A tryptophan on the target, a DUF4065 domain-containing protein from Actinomycetes, lies against several turns of one helix of the starting 92-residue minibinder. From there, a long binder loop crosses the target's surface and leads into another contacting helix. Every structure and binding outcome described here is computed, not measured.

Target sequence: MSDHTYRAIDIAKWFVAWADPEDALTNMKLQKLLYYAQGHHLGSNGKPLFSDSLQAWSHGPVVPAVYHEFKRFGAAPIELDDSDDFTWDRIDDDTSFYLGQVWNTYGGFTAARLRNMTHEEAPWLNAWGEGDLRGSTIAVDDMRSFFAPAAQR

Starting binder: ETIKEAYNRYEGGEISHKEFVERLDELMESEPLSSLSDDLQKKVYKLRAKGTQVFTPPGGYSPSSSSDDEDDAAIQRAFASDDDDDDRRRRR

Co-folded model of the target and the binder:
């Protein structure tokens, strides 16, 4: 079974397409969902879900390429259009079910709540420092350890 | 039976949500969801995920609707209008 590592933008578009119109997804909430999707994937499988790095920004973890892709929406809900070229088959079935579980776990939190959660967690804290390490890459090993299930040894 | 046929039976009230999910798990052994239209794929994924939660948020957090909502809008505007300074220095 081939282990394909995705690009974060493909995972991001999945989440945007997944959200119902009444719960449409903003750029900030999207970044936090990407962080938790990557973290649980690393903790459970040891491998990243996507190849892109997460950075510690003042408002929590961010994938910069995804942030800038959707910056045009400001704080408004993201909307995909034809140029985004999204189809559900860009993500295999097992991964899509996994992402649905991530959404069920975290999708009910506000963006601000998710940000506050990440501010209390070692992966962001270690990369952020006292603010003098802002923009630093969040270490994959820190995420793997932090998100590892207790029985995973 | 195809996944579309099973979905139509669910939509028509012939089988329950639980029965649909059980049937879907069987059908997926031979029919990938990627073979369905985009709209149907989303609907099927939503039904499969309904009522499931596999992960526990770190620290035992649960959703809150009170003061977070007011701070949420302001924080989201700040995030959207002012990304980290270090990131901007590296984009040129």

Each step changes the parent, meaning the best binder so far.

Step 1 is F79→W, and no effect on affinity is expected. In the binder's fourth helix, phenylalanine nestles among target N27, M28, Q31, H59, V62 and Y67. The larger tryptophan reaches target W57 but gives up Q31, V62 and a backbone hydrogen bond to Y67, apparently an even trade. The parent keeps F79.

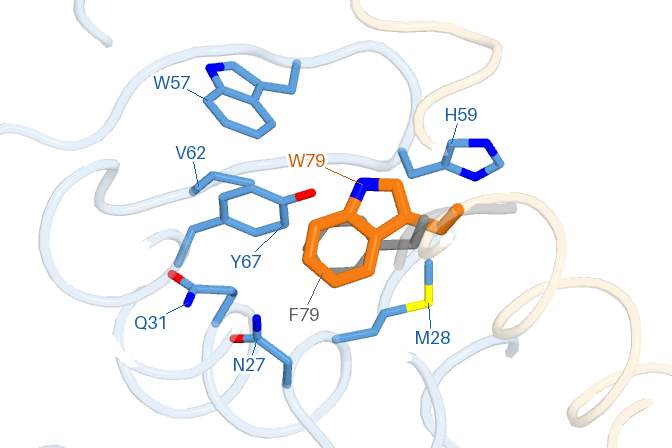
F79→W, with the old side chain gray, the new one orange and target residues, including M28, W57 and Y67, blue. These views use one predicted model apiece and draw its polar contacts as dashes; some don't hold up in repeat predictions, and the text doesn't count them.

In step 2, the thing to know about V54→P is that it strengthens the predicted interaction. Both side chains rest against target Q101, while nearby binder T52 gains contact with Q101 and loses a hydrogen bond to target N104. Proline restricts the backbone, so it may help hold the long loop in its bound shape. The change carries forward.

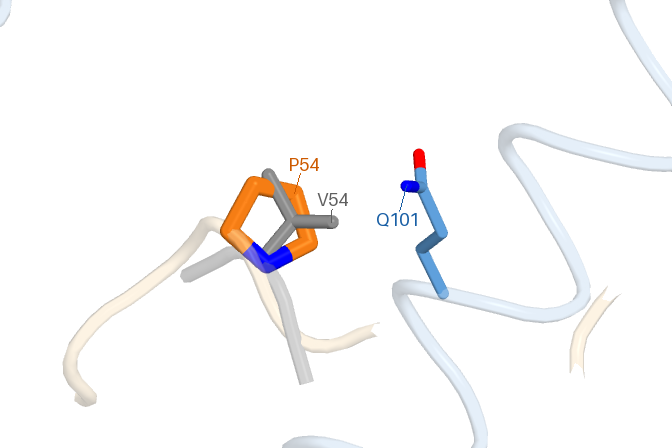
V54→P beside target Q101.

In step 3, the F55→Q + D69→E variant's modelled engagement fades sharply, with no reliable binding arrangement found. In the parent, loop residue F55 lies against target H40, Y98, Q101 and V102, whereas binder D69, in the fourth helix, only grazes target T110 and R113. Replacing a well-packed ring with a polar amide is the likelier cause, though the changes are not separated. Both are dropped.

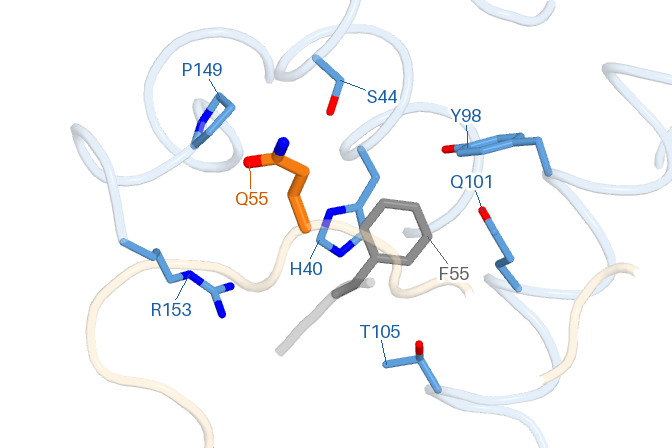
F55→Q near target H40, Y98, Q101 and T105.

Against the parent, step 4's K46→L + I75→V is predicted to lose heavily on binding, and the binder cannot be placed with confidence. The parent's K46, in the third helix, forms a salt bridge with target D20 and hydrogen-bonds to the backbone of W18. Leucine can do neither. Valine, meanwhile, shortens a fourth-helix side chain that meets target M28 and R115. Either change could be responsible, and neither is kept.

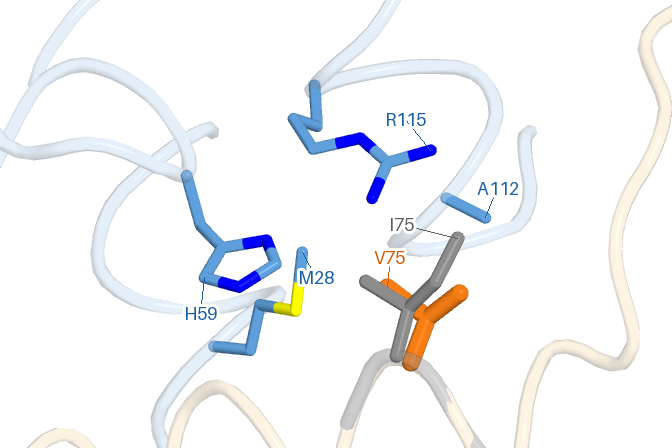
I75→V among target M28, H59, A112 and R115.

Step 5 gives mutant K46→Y + Q53→N, with predicted binding diminished. Tyrosine still touches target W18 but loses lysine's hydrogen bond and its salt bridge to D20. In the loop, asparagine keeps contact with target T105 and adds a hydrogen bond to its backbone. The lost charge pair would fit both this result and step 4, but neither isolates it. The parent stands.

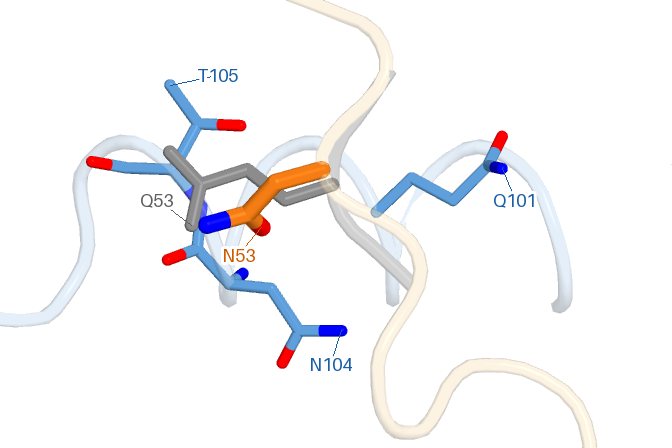
Q53→N beside target Q101, N104 and T105.

The expected effect on affinity of step 6, M28→R, is negligible. The binder's second-helix methionine touches target D93, while arginine pairs with target D94 and leans on F97. Binder K42 also loses hydrogen bonds to the target backbone, which may offset the new salt bridge. Methionine stays.

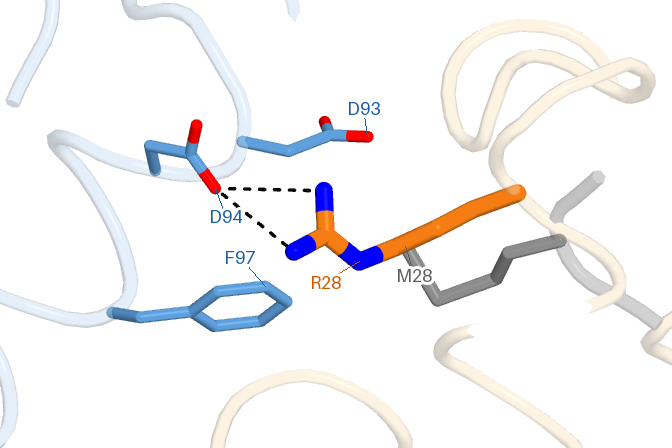
Binder M28→R near target D93, D94 and F97.

What matters about step 7, Y45→K, is that it strengthens the computed interaction. This third-helix tyrosine contacts target W18, W88 and S96 and hydrogen-bonds to D93. Lysine still lies along both tryptophans and makes a salt bridge with D93. A hydrocarbon stem with a positive tip plausibly suits aromatic rings next to an acid. This becomes the parent.

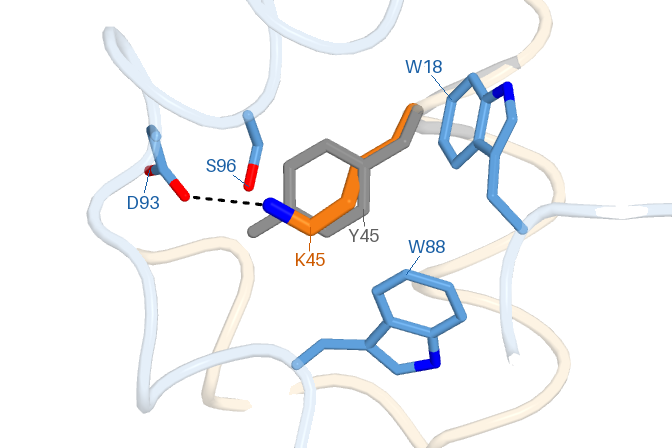
Y45→K among target W18, W88, D93 and S96.

In step 8, the T52→L variant's engagement is predicted to remain steady. Either loop residue touches target F97 and Q101 and bonds to N104 through its own backbone, so the extra hydrophobic bulk seems to add little. Threonine stays.

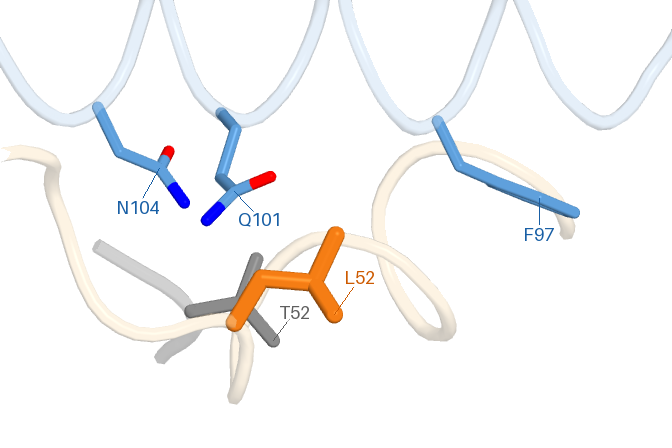
T52→L beside target F97, Q101 and N104.

Compared with the parent, R48→Y in step 9 loses on predicted binding. Tyrosine preserves this third-helix position's contact with target F97, but not arginine's hydrogen bond to the backbone of D93. It also removes a positive charge near target D93 and D94, which probably contributes. The change is discarded.

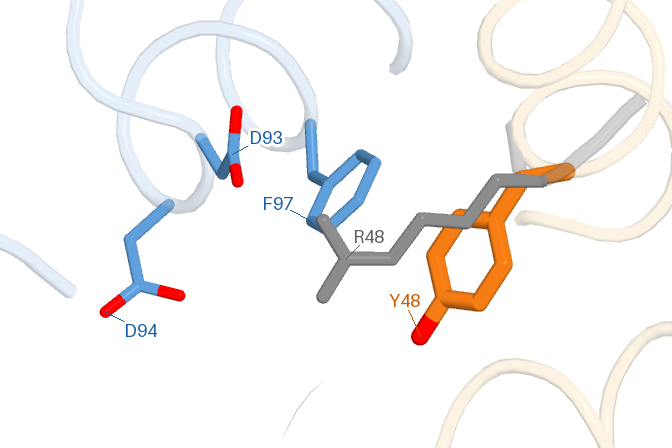
R48→Y near target D93, D94 and F97.

Step 10 gives mutant D38→Q + P58→S, with modelled binding enhanced. In the third helix, aspartate simply touches target W88, whereas glutamine also hydrogen-bonds to its backbone and reaches T87. In the loop, serine trades proline's packing against target Y36, Y106, E121 and F146 for a hydrogen bond to E121. Either new bond could explain the gain, and the two changes carry forward together.

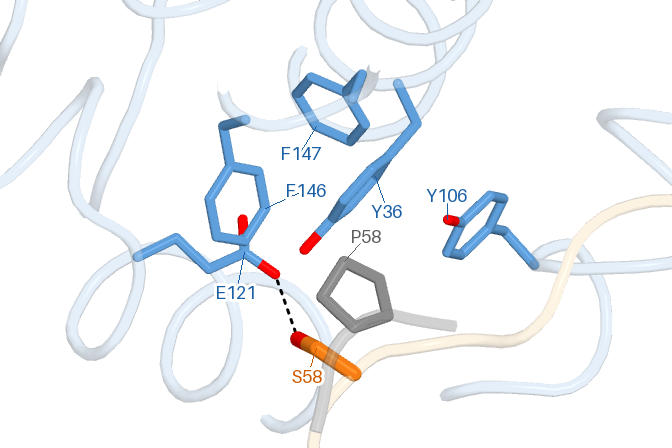
P58→S among target Y36, Y106, E121 and F146.

For step 11, Q76→N, no real effect on affinity is expected. The shorter amide in the fourth helix keeps its hydrogen bond to target T26 while losing touch with target M28 and A111, suggesting that this packing is dispensable. The parent is unchanged.

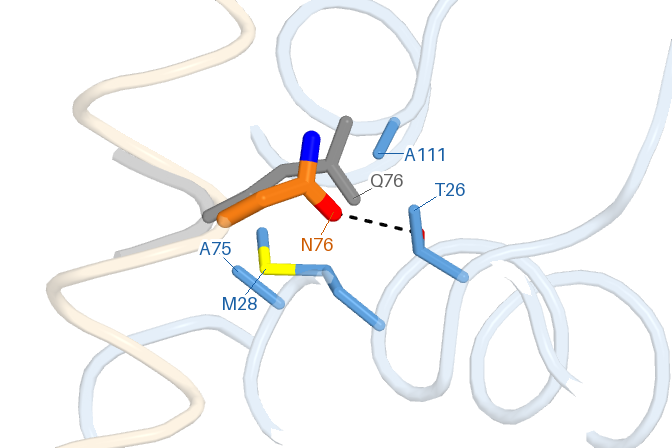
Q76→N near target T26, M28 and A111.

The thing to know about Q53→Y, step 12, is that it leaves the predicted interaction about where it was. Glutamine touches target N104 and T105, and tyrosine only N104, so the ring appears to find no new surface. Glutamine stays.

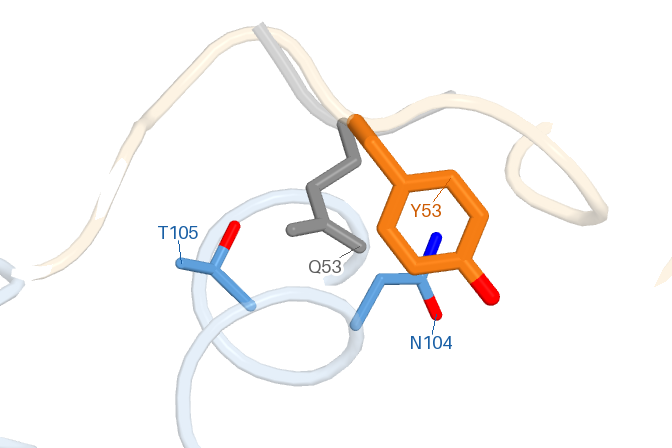
Q53→Y beside target N104 and T105.

In step 13, the F55→V + F79→M variant's computed engagement falls steeply, and the binder shifts on the target. Valine retains target H40, Y98 and T105 and exchanges Q101 for V102. Methionine keeps only target M28 and Y67, losing N27, Q31, H59, V62 and the backbone hydrogen bond. Position 79 sheds more contacts, but with both rings removed at once the blame cannot be divided. Neither change is kept.

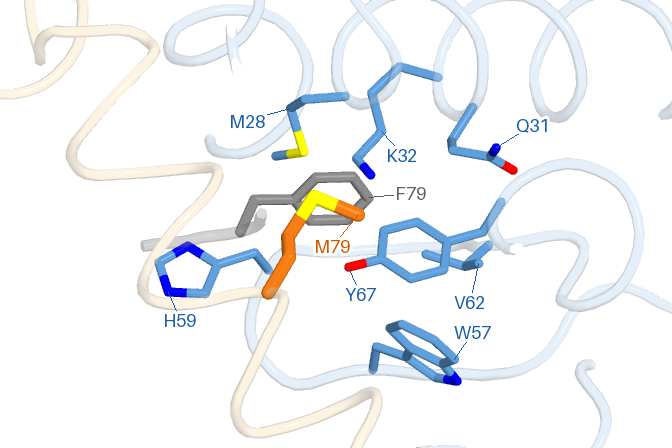
F79→M among target M28, Q31, H59, V62 and Y67.

Against the parent, step 14's R90→N is expected to tie on binding. This fifth-helix arginine has no consistent partner, and asparagine merely brushes target Q55 and W57, so little seems to be at stake. Arginine stays.

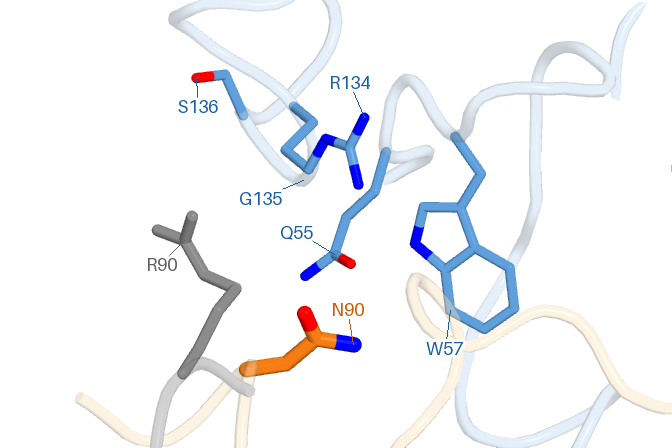
R90→N near target Q55, W57 and R134.

Step 15 gives mutant T52→S, with predicted binding preserved. Serine keeps the contact with target F97 and the backbone bond to N104, and hydrogen-bonds to Q101 where threonine rests against it. Together with step 8, this suggests a position tolerant of different side chains. The parent stands.

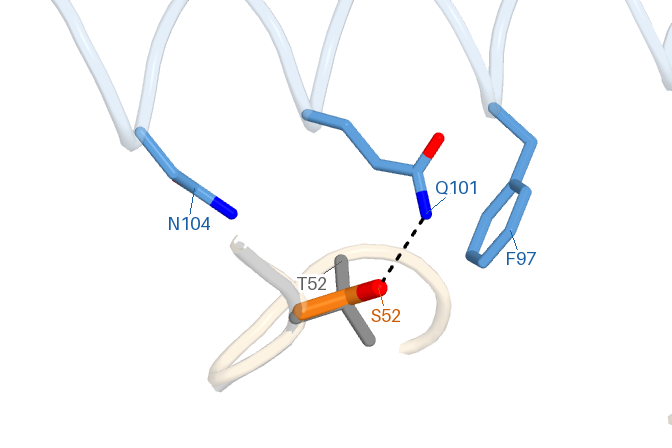
T52→S beside target F97, Q101 and N104.

The predicted effect on affinity of step 16, F55→L, is detrimental. Leucine keeps target H40, Q101 and T105, adding V102 and a backbone bond to T105, but loses Y98. Binder R48 also loses its bonds to target D93 and D94. This single change suggests that the patch prefers a flat aromatic ring to an aliphatic side chain, consistent with steps 3 and 13. Phenylalanine stays.

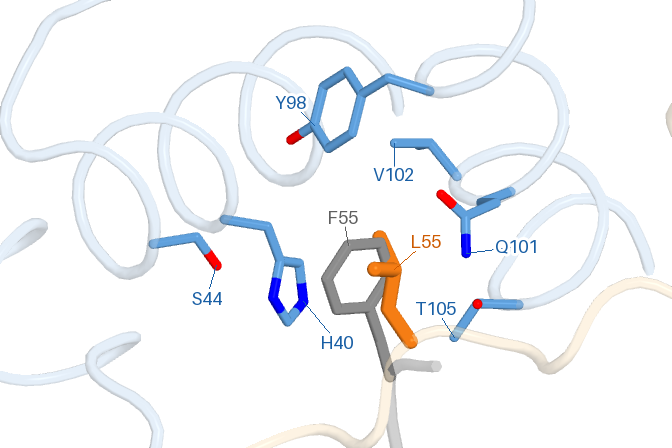
F55→L among target H40, Y98, Q101, V102 and T105.

The best design overall comes from step 10 and carries D38→Q + Y45→K + V54→P + P58→S. It is predicted to bind far better than the start, with a confidently modelled interface.

Final binder: ETIKEAYNRYEGGEISHKEFVERLDELMESEPLSSLSQDLQKKVKKLRAKGTQPFTPSGGYSPSSSSDDEDDAAIQRAFASDDDDDDRRRRR

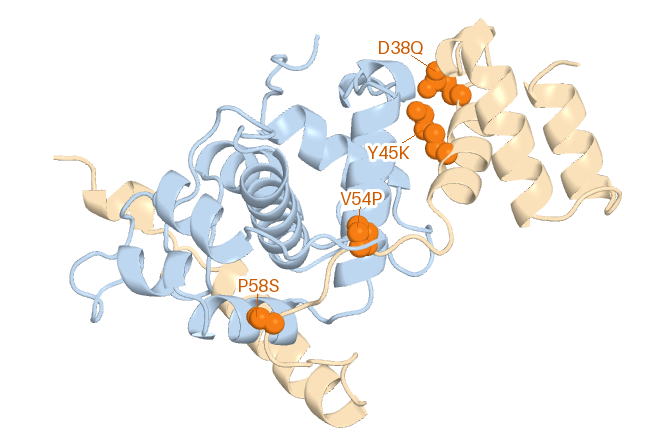
The final complex, with the target pale blue, the binder pale orange and side chains that differ from the start as orange spheres.

So what does this target want? Along the binder's third helix, the predictions favor long, positive side chains that can lie on aromatic rings and reach acids: K45 by target W18, W88 and D93, R48 by target F97 and D94, and probably K46 by target D20. In the binder's loop they favor proline at 54 and phenylalanine at 55, while Q38 and S58 are supported only as a pair. In the fourth helix, either phenylalanine or tryptophan serves at 79, and keeping I75 is prudent, although it is never changed alone.

Binder positions 28, 52, 76 and 90 tolerate the replacements tried without gaining from them, as does 53 with tyrosine. The predictions argue against removing the ring at 55 or the third helix's positive charges and, less certainly, against a nonaromatic side chain at 79.